# Interface swaps in a minibinder against a Bacillaceae NUDIX hydrolase

The target was a NUDIX hydrolase from Bacillaceae.

Target sequence: MKPSLVDINSKIHGRDAGVLGNERFFKFAVLLPLIEKNDELHVLFEVRAHTLRRQPGEVCFPGGKVDRQDNSPMDAAIRETCEELGVLENEVSITGELDFLVTSFQSIVYPFVGNIKAGTELSSNPDEVEEVFTVPLSHFIHHPPERHDIRVHVKPDESFPFHLIPNGEEYNWSSSAMPEFFYYYKDYVIWGMTARILYHFIHLIQE

Starting binder: NIEQIKADIIAVKIEIEIEKEQLVEIPQMLANPDLGLTPGEKRLMNWMHGAIEKELPRSKVYKERLQAELAEAIAAAQ

Folding the sequences together gives this model.
Amino acid sequence: MKPSLVDINSKIHGRDAGVLGNERFFKFAVLLPLIEKNDELHVLFEVRAHTLRRQPGEVCFPGGKVDRQDNSPMDAAIRETCEELGVLENEVSITGELDFLVTSFQSIVYPFVGNIKAGTELSSNPDEVEEVFTVPLSHFIHHPPERHDIRVHVKPDESFPFHLIPNGEEYNWSSSAMPEFFYYYKDYVIWGMTARILYHFIHLIQE
Amino acid sequence: NIEQIKADIIAVKIEIEIEKEQLVEIPQMLANPDLGLTPGEKRLMNWMHGAIEKELPRSKVYKERLQAELAEAIAAAQ
Repeated sequence: MKPSLVDINSKIHGRDAGVLGNERFFKFAVLLPLIEKNDELHVLFEVRAHTLRRQPGEVCFPGGKVDRQDNSPMDAAIRETCEELGVLENEVSITGELDFLVTSFQSIVYPFVGNIKAGTELSSNPDEVEEVFTVPLSHFIHHPPERHDIRVHVKPDESFPFHLIPNGEEYNWSSSAMPEFFYYYKDYVIWGMTARILYHFIHLIQE
Repeated sequence: NIEQIKADIIAVKIEIEIEKEQLVEIPQMLANPDLGLTPGEKRLMNWMHGAIEKELPRSKVYKERLQAELAEAIAAAQ
């Protein structure tokens, strides 16, 4: 039996497109928090608790996994921020979305920009957060990050069917470069996902 | 309402299974040098692993809460 256009239309017409494989994606949300101090905006960062099993002492934004109780990744970012920083939902307002971070290992990070109401008392959760610090937004504008490129090479599995592709094992597996950004402030180093999101934000506000 | 709760229970059971699979899969990926993970990617995967570890018990509690809500909804409908 061969497919008809009617059958194809019934399956494809009107569907909402998404990211291929999305149902298996690890979905996370983070908040880039802005707070006003001394009449200028600061970006707020967490230092992860040294008692955590994963990434102790790392500089990061508040955030976590999007779960089924969240109505959206934005709600997850707010929920995790409130939990980690000990702030109320009405003390956090979302300014907007940043571009989604899609990784090569089936994960997506939804970054948001938000504002923490001036004068809010932070009561960080010591089980997750060692300390909180802020950096003037102007610092990042005036001190661009160091950029270091990481070379990435593709290594196919031994069972890879080279005989099915042009040039077989001699196929040109071009290396790619993935930039890694490093921001410095006092004794803090901001890098990895945190710096990549920050870099994106700084460029957006300067366009 | 009863059908919504039943659907939510099915969905959270699937979520729990995915979280369990993720907690096994991520350390295997981190230990595999052939994946060519950059330092930044390894940092992100470790952050994700910790976030999933935090989430799994929350998902289990949510499932139990939904099961209790279902029982109440069924009793109220009789």

Every structure and binding change below was computed by a prediction model, and none was measured.

## 1. I18L and L44D

The binder bearing I18L and L44D was predicted to outperform the starting design and became the reference, the base for further swaps. On helix 2, L44 had rested against target F105 and M193; D44 left F105 and hydrogen-bonded to the M193 backbone. Neighbouring binder R43 gained target G192 and T194. On helix 1, position 18 went from grazing target R24 to grazing F26. Either swap could have been responsible.

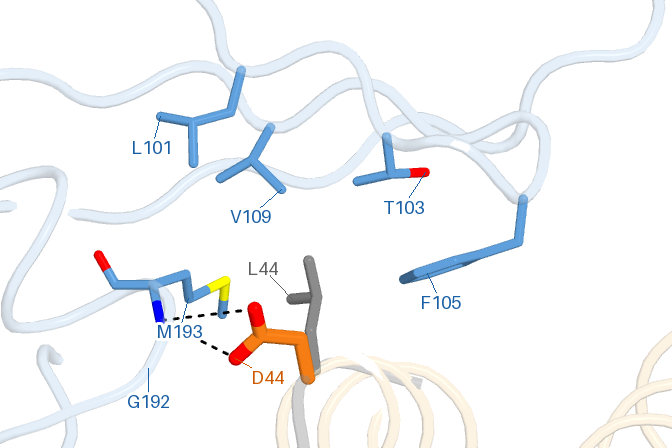
L44D near target F105 and M193, with the old side chain gray, the new one orange and target residues blue. The close-ups each come from a single predicted structure, whose polar contacts are dashed; the text follows the consensus of the predictions, so the two can differ.

## 2. N46F and H49Y

The model said N46F with H49Y left binding about level, so the reference stayed. On helix 2, F46 settled against target L52 and Q55, where N46 had made little contact, while Y49 lost the histidine's hydrogen bond to target R54. Gain and loss may have cancelled.

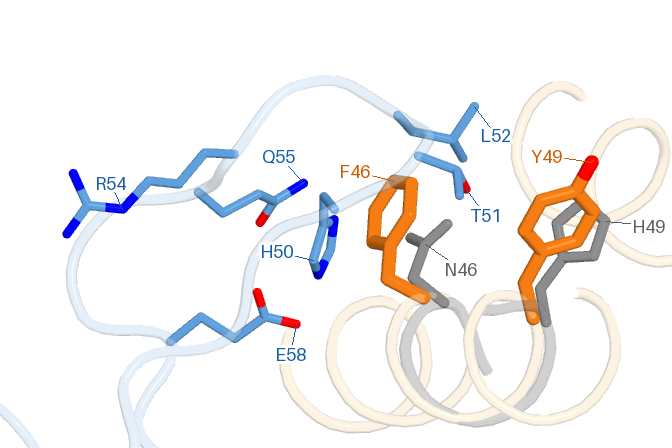
N46F and H49Y beside target L52, R54 and Q55.

## 3. D44L

Predicted annotation for D44L: affinity-neutral. Restoring leucine traded the hydrogen bond to target M193 for nonpolar contact with F105, and either arrangement seemed acceptable. This mutant differed from the start only by I18L, which pointed to that swap as the likelier source of the earlier gain. The reference kept D44.

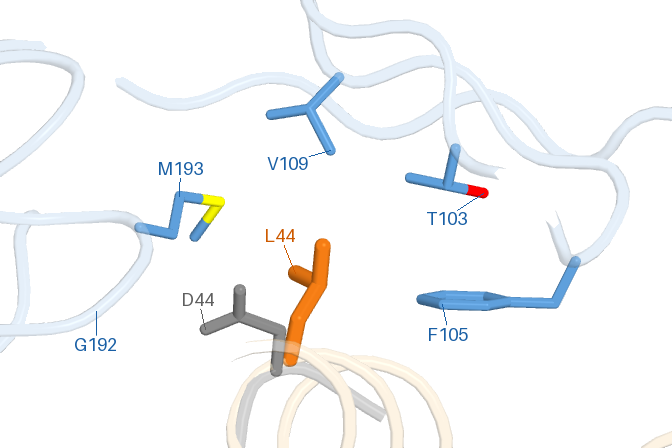
D44L next to target F105, G192 and M193.

## 4. A11D, W47K and I52W

If I had to sum up the prediction for A11D, W47K and I52W, it'd be far worse. The model could not place this mutant reliably. In the reference, A11 on helix 1 touched target R68, while on helix 2, W47 filled a pocket including target F28, V30 and M193, and I52 met F28 and K65. I suspected the charged lysine in that largely nonpolar pocket, but no swap was isolated.

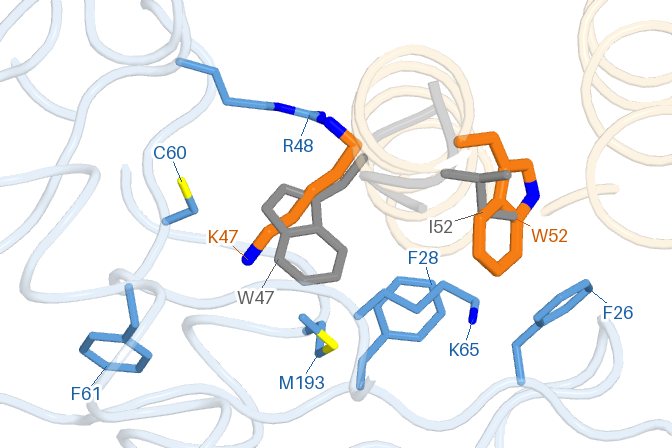
W47K and I52W with target F28, C60, K65 and M193.

## 5. E15I, R43G and N46T

The binder bearing E15I, R43G and N46T fell far below the reference in predicted binding. Glycine erased the salt bridge from R43 to target E58 and its hydrogen bonds to Q55, V59 and T194, and may also have loosened helix 2. On helix 1, I15 gave up a salt bridge to target K65. A new hydrogen bond from T46 to target Q55 apparently could not compensate.

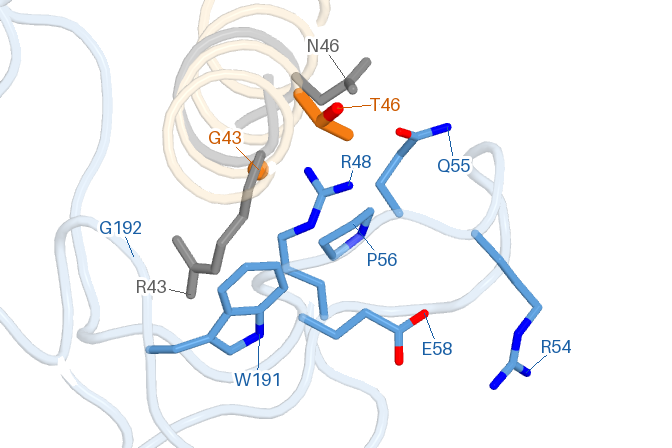
R43G and N46T near target Q55, E58 and W191.

## 6. G40I, I52Y and K54N

The model said G40I, I52Y and K54N greatly weakened the interface, and it found no trustworthy placement. On helix 2, K54 had paired with target E80, E83, E84 and E128, an acidic cluster that neutral asparagine cannot salt-bridge. Extra bulk at binder positions 40 and 52 was also a plausible cause.

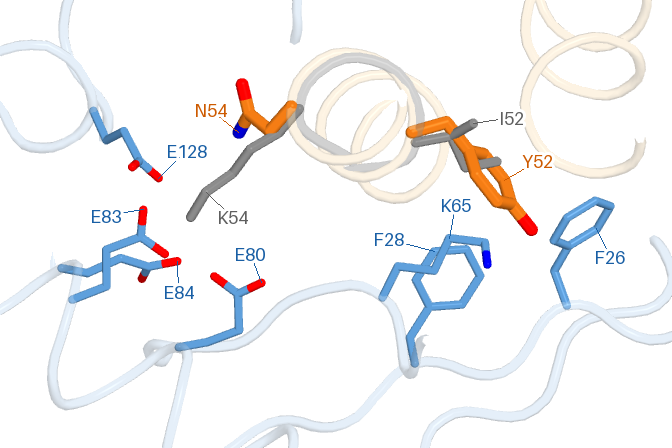
K54N and I52Y, laid onto the earlier design's pose, with target F28, E80, E83, E84 and E128.

## 7. R43K and E55M

Predicted annotation for R43K with E55M: affinity-neutral, so neither was kept. K43 lost the salt bridge to target E58 but still lay along Q55, E58 and W191, hydrogen-bonding to the W191 backbone. M55 kept its contacts with target K65 and D67 while removing a negative charge near D67 and E80. That relief might have offset a loss at binder position 43.

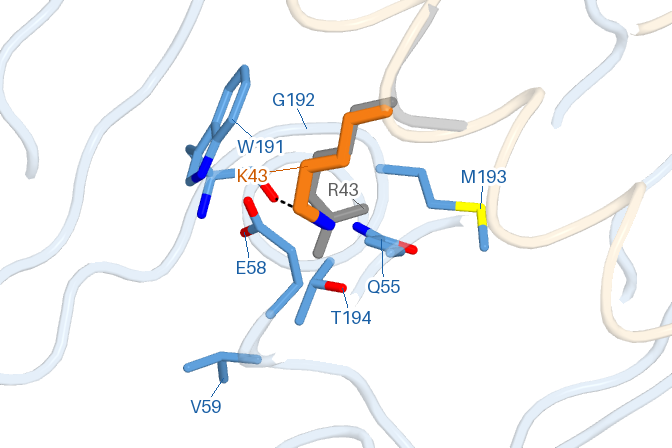
R43K among target Q55, E58 and W191.

## 8. G40Q and D44E

Summed up briefly, the prediction for G40Q with D44E was far worse. The G40 backbone had hydrogen-bonded to target E180; Q40 instead pressed against E180 and G192. E44 lost the bond to target M193, and binder R43 lost target G192 and T194. Leucine at 44 had shed those same contacts harmlessly, so I suspected crowding at 40 or a poorly accommodated charge on E44.

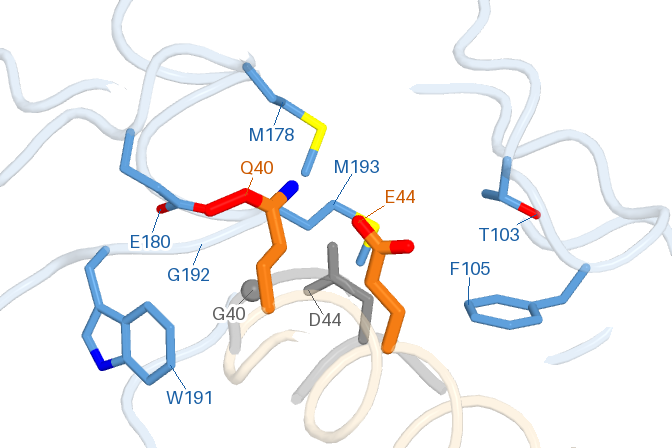
G40Q and D44E beside target E180, G192 and M193.

## 9. Y62L

The binder bearing Y62L was predicted to perform like the reference, which stayed. Late in helix 2, leucine held the tyrosine's contact with target Q69 and added R68, suggesting that the aromatic ring was dispensable.

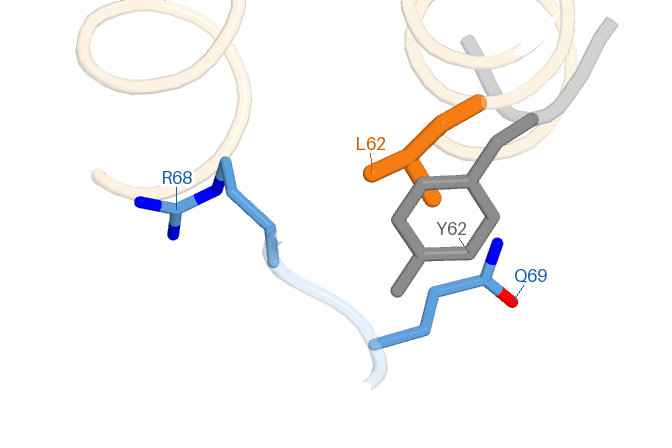
Y62L with target R68 and Q69.

## 10. Q22R

The model said Q22R strengthened the interface, and this mutant became the reference. Q22, on helix 1, had simply leaned on target F26. Arginine kept that contact and hydrogen-bonded to the backbones of target R24 and Q106. Its reach and multiple donors probably outweighed repulsion from the positive R24 side chain. Binder E19 also gained contact with target F26.

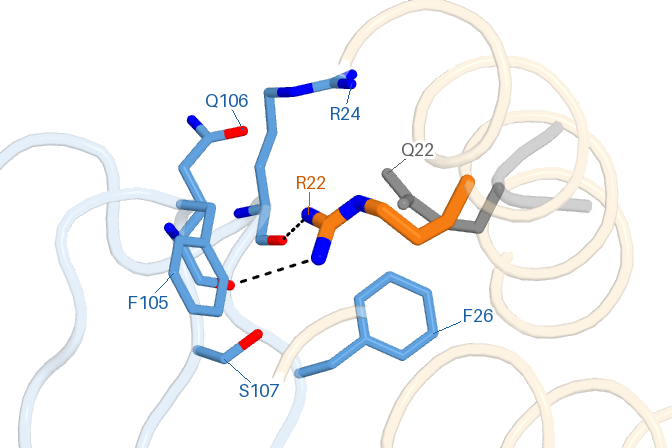
Q22R near target R24, F26 and Q106.

## 11. E19L and W47T

Predicted annotation for E19L with W47T: strongly affinity-reducing. T47 hydrogen-bonded to target Q55 but vacated the pocket around F28, V30, C60 and M193, which a small polar side chain cannot fill as an indole does. L19 still touched target F26 and K65 but lost the K65 salt bridge. The emptied pocket looked costlier, though the swaps were not separated.

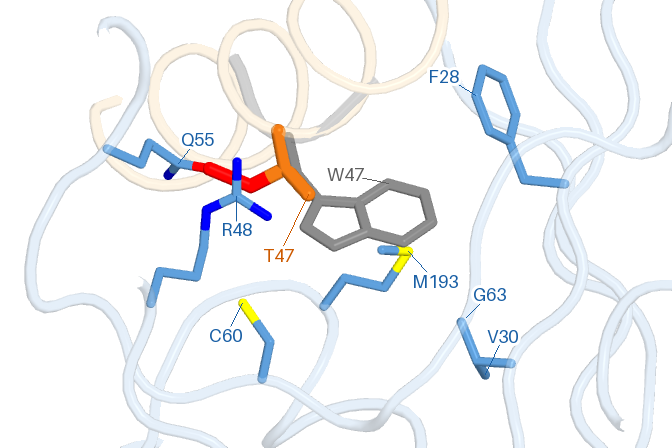
W47T with target F28, V30, Q55 and M193.

## 12. L18V and G36Y

In a word, the prediction for L18V with G36Y was worse. V18 still touched target F26, as L18 did in this reference. In the binder's loop, G36 had skimmed target V152 and H153, whereas Y36 found no stable partner. Binder R22 also lost its bond to target Q106, but the contacts did not clearly explain the drop.

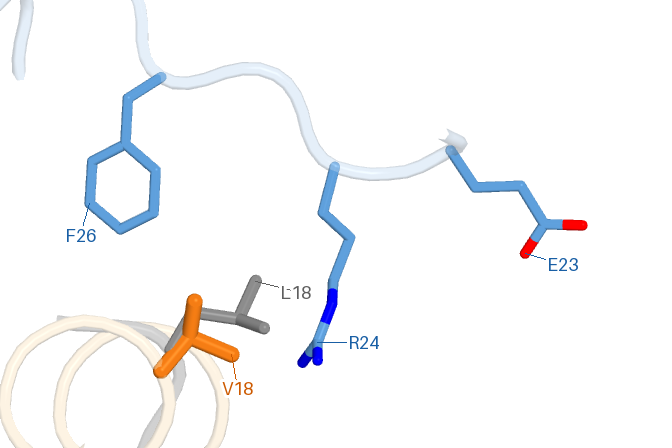
L18V beside target E23, R24 and F26.

## 13. D34Y, M45F and I52W

The binder bearing D34Y, M45F and I52W was predicted to underperform the reference by a wide margin. In the loop, Y34 forfeited a salt bridge to target K155. On helix 2, F45 added target S104 to its F105 contact, and W52 added target K65 to F26 and F28. Meanwhile binder L18 and E19 came off target F26, so the bulky tryptophan may have displaced helix 1.

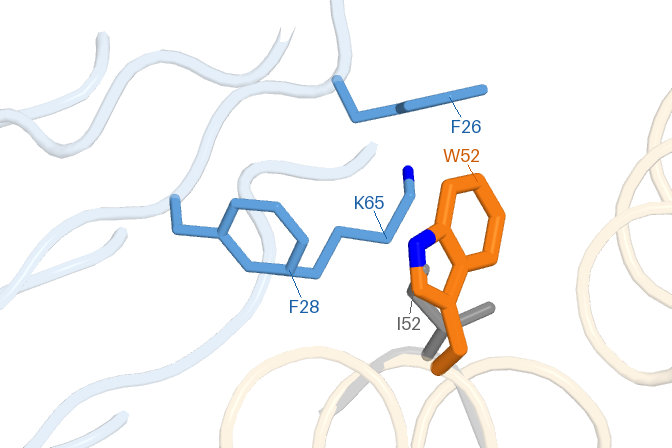
I52W among target F26, F28 and K65.

## 14. I52D

The model said I52D alone greatly weakened the interface. Aspartate formed a salt bridge with target K65 but abandoned the F26 and F28 rings. Binder E15 lost its own bridge to that lysine, and binder L18 and E19 lost target F26. Nonpolar packing here appeared to be worth much more than a new charge pair.

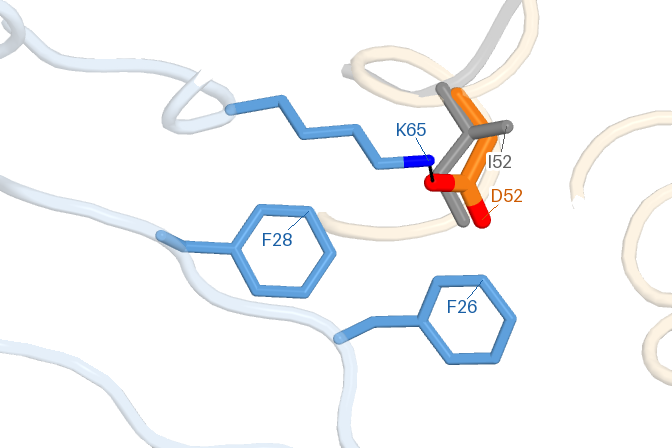
I52D with target F26, F28 and K65.

## 15. Y62F

Predicted annotation for Y62F: affinity-neutral, leaving the reference unchanged. Phenylalanine sat against target Q69 as tyrosine had, so the hydroxyl seemed to contribute little.

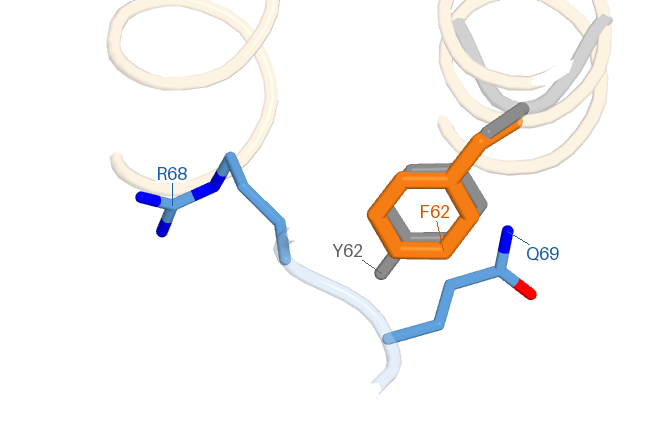
Y62F next to target R68 and Q69.

## 16. H49Y, E55A and Y62D

If I had to sum up the prediction for H49Y, E55A and Y62D in a word, it'd be better, and all were kept. Y49 touched target R54 without the histidine's hydrogen bond, and D62 stayed against target Q69. A55 retained target K65 while removing a negative charge near D67 and E80. Binder R58 exchanged its salt bridge with target E83 for one with D67, and binder D8 paired with target R68. Reduced repulsion may have helped, but E55M had removed the same charge without a gain in mutant 7, so I could credit only the combination.

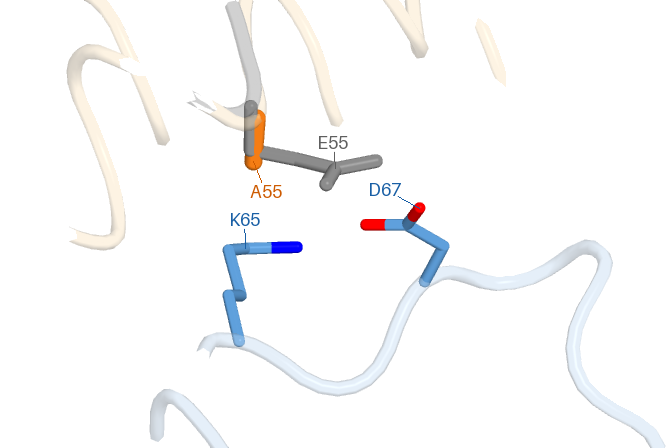
E55A beside target K65 and D67.

## The overall best and what the predictions favored

Mutant 16 was the best design, with a confidently modelled interface and predicted binding far better than the start. It carried I18L, Q22R, L44D, H49Y, E55A and Y62D.

Final binder: NIEQIKADIIAVKIEIELEKERLVEIPQMLANPDLGLTPGEKRDMNWMYGAIEKALPRSKVDKERLQAELAEAIAAAQ

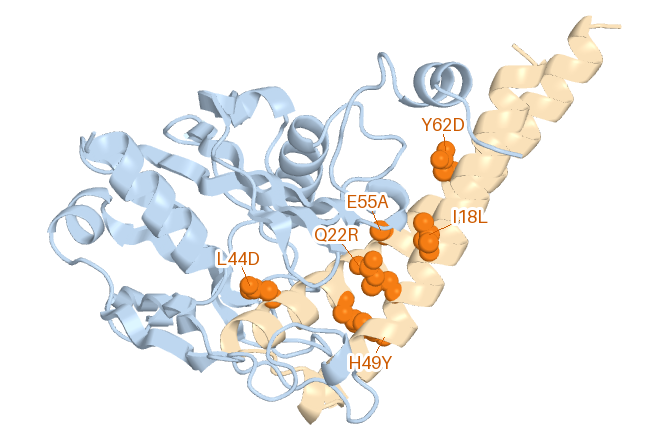
The whole final complex, target pale blue and binder pale orange, with side chains that differ from the start as orange spheres.

On binder helix 2, the predictions favored a medium-sized hydrophobe at 52 against target F26 and F28. Judging from combined swaps, they also favored tryptophan at 47 in the target's F28, V30 and M193 pocket, a long basic residue at 43 near target E58, lysine at 54 facing the acidic cluster, and glycine at 40. On helix 1, they favored arginine at 22 to reach the target backbone, probably leucine at 18, and glutamates at 15 and 19 for target K65.

Binder position 44 accepted leucine or aspartate, 62 was permissive, and 55 did not need its acid. The clearest thing to avoid was aspartate at 52. Large aromatics there, lysine or threonine at 47, glycine at 43 and added bulk at 40 appeared only in combinations, all predicted to bind far worse.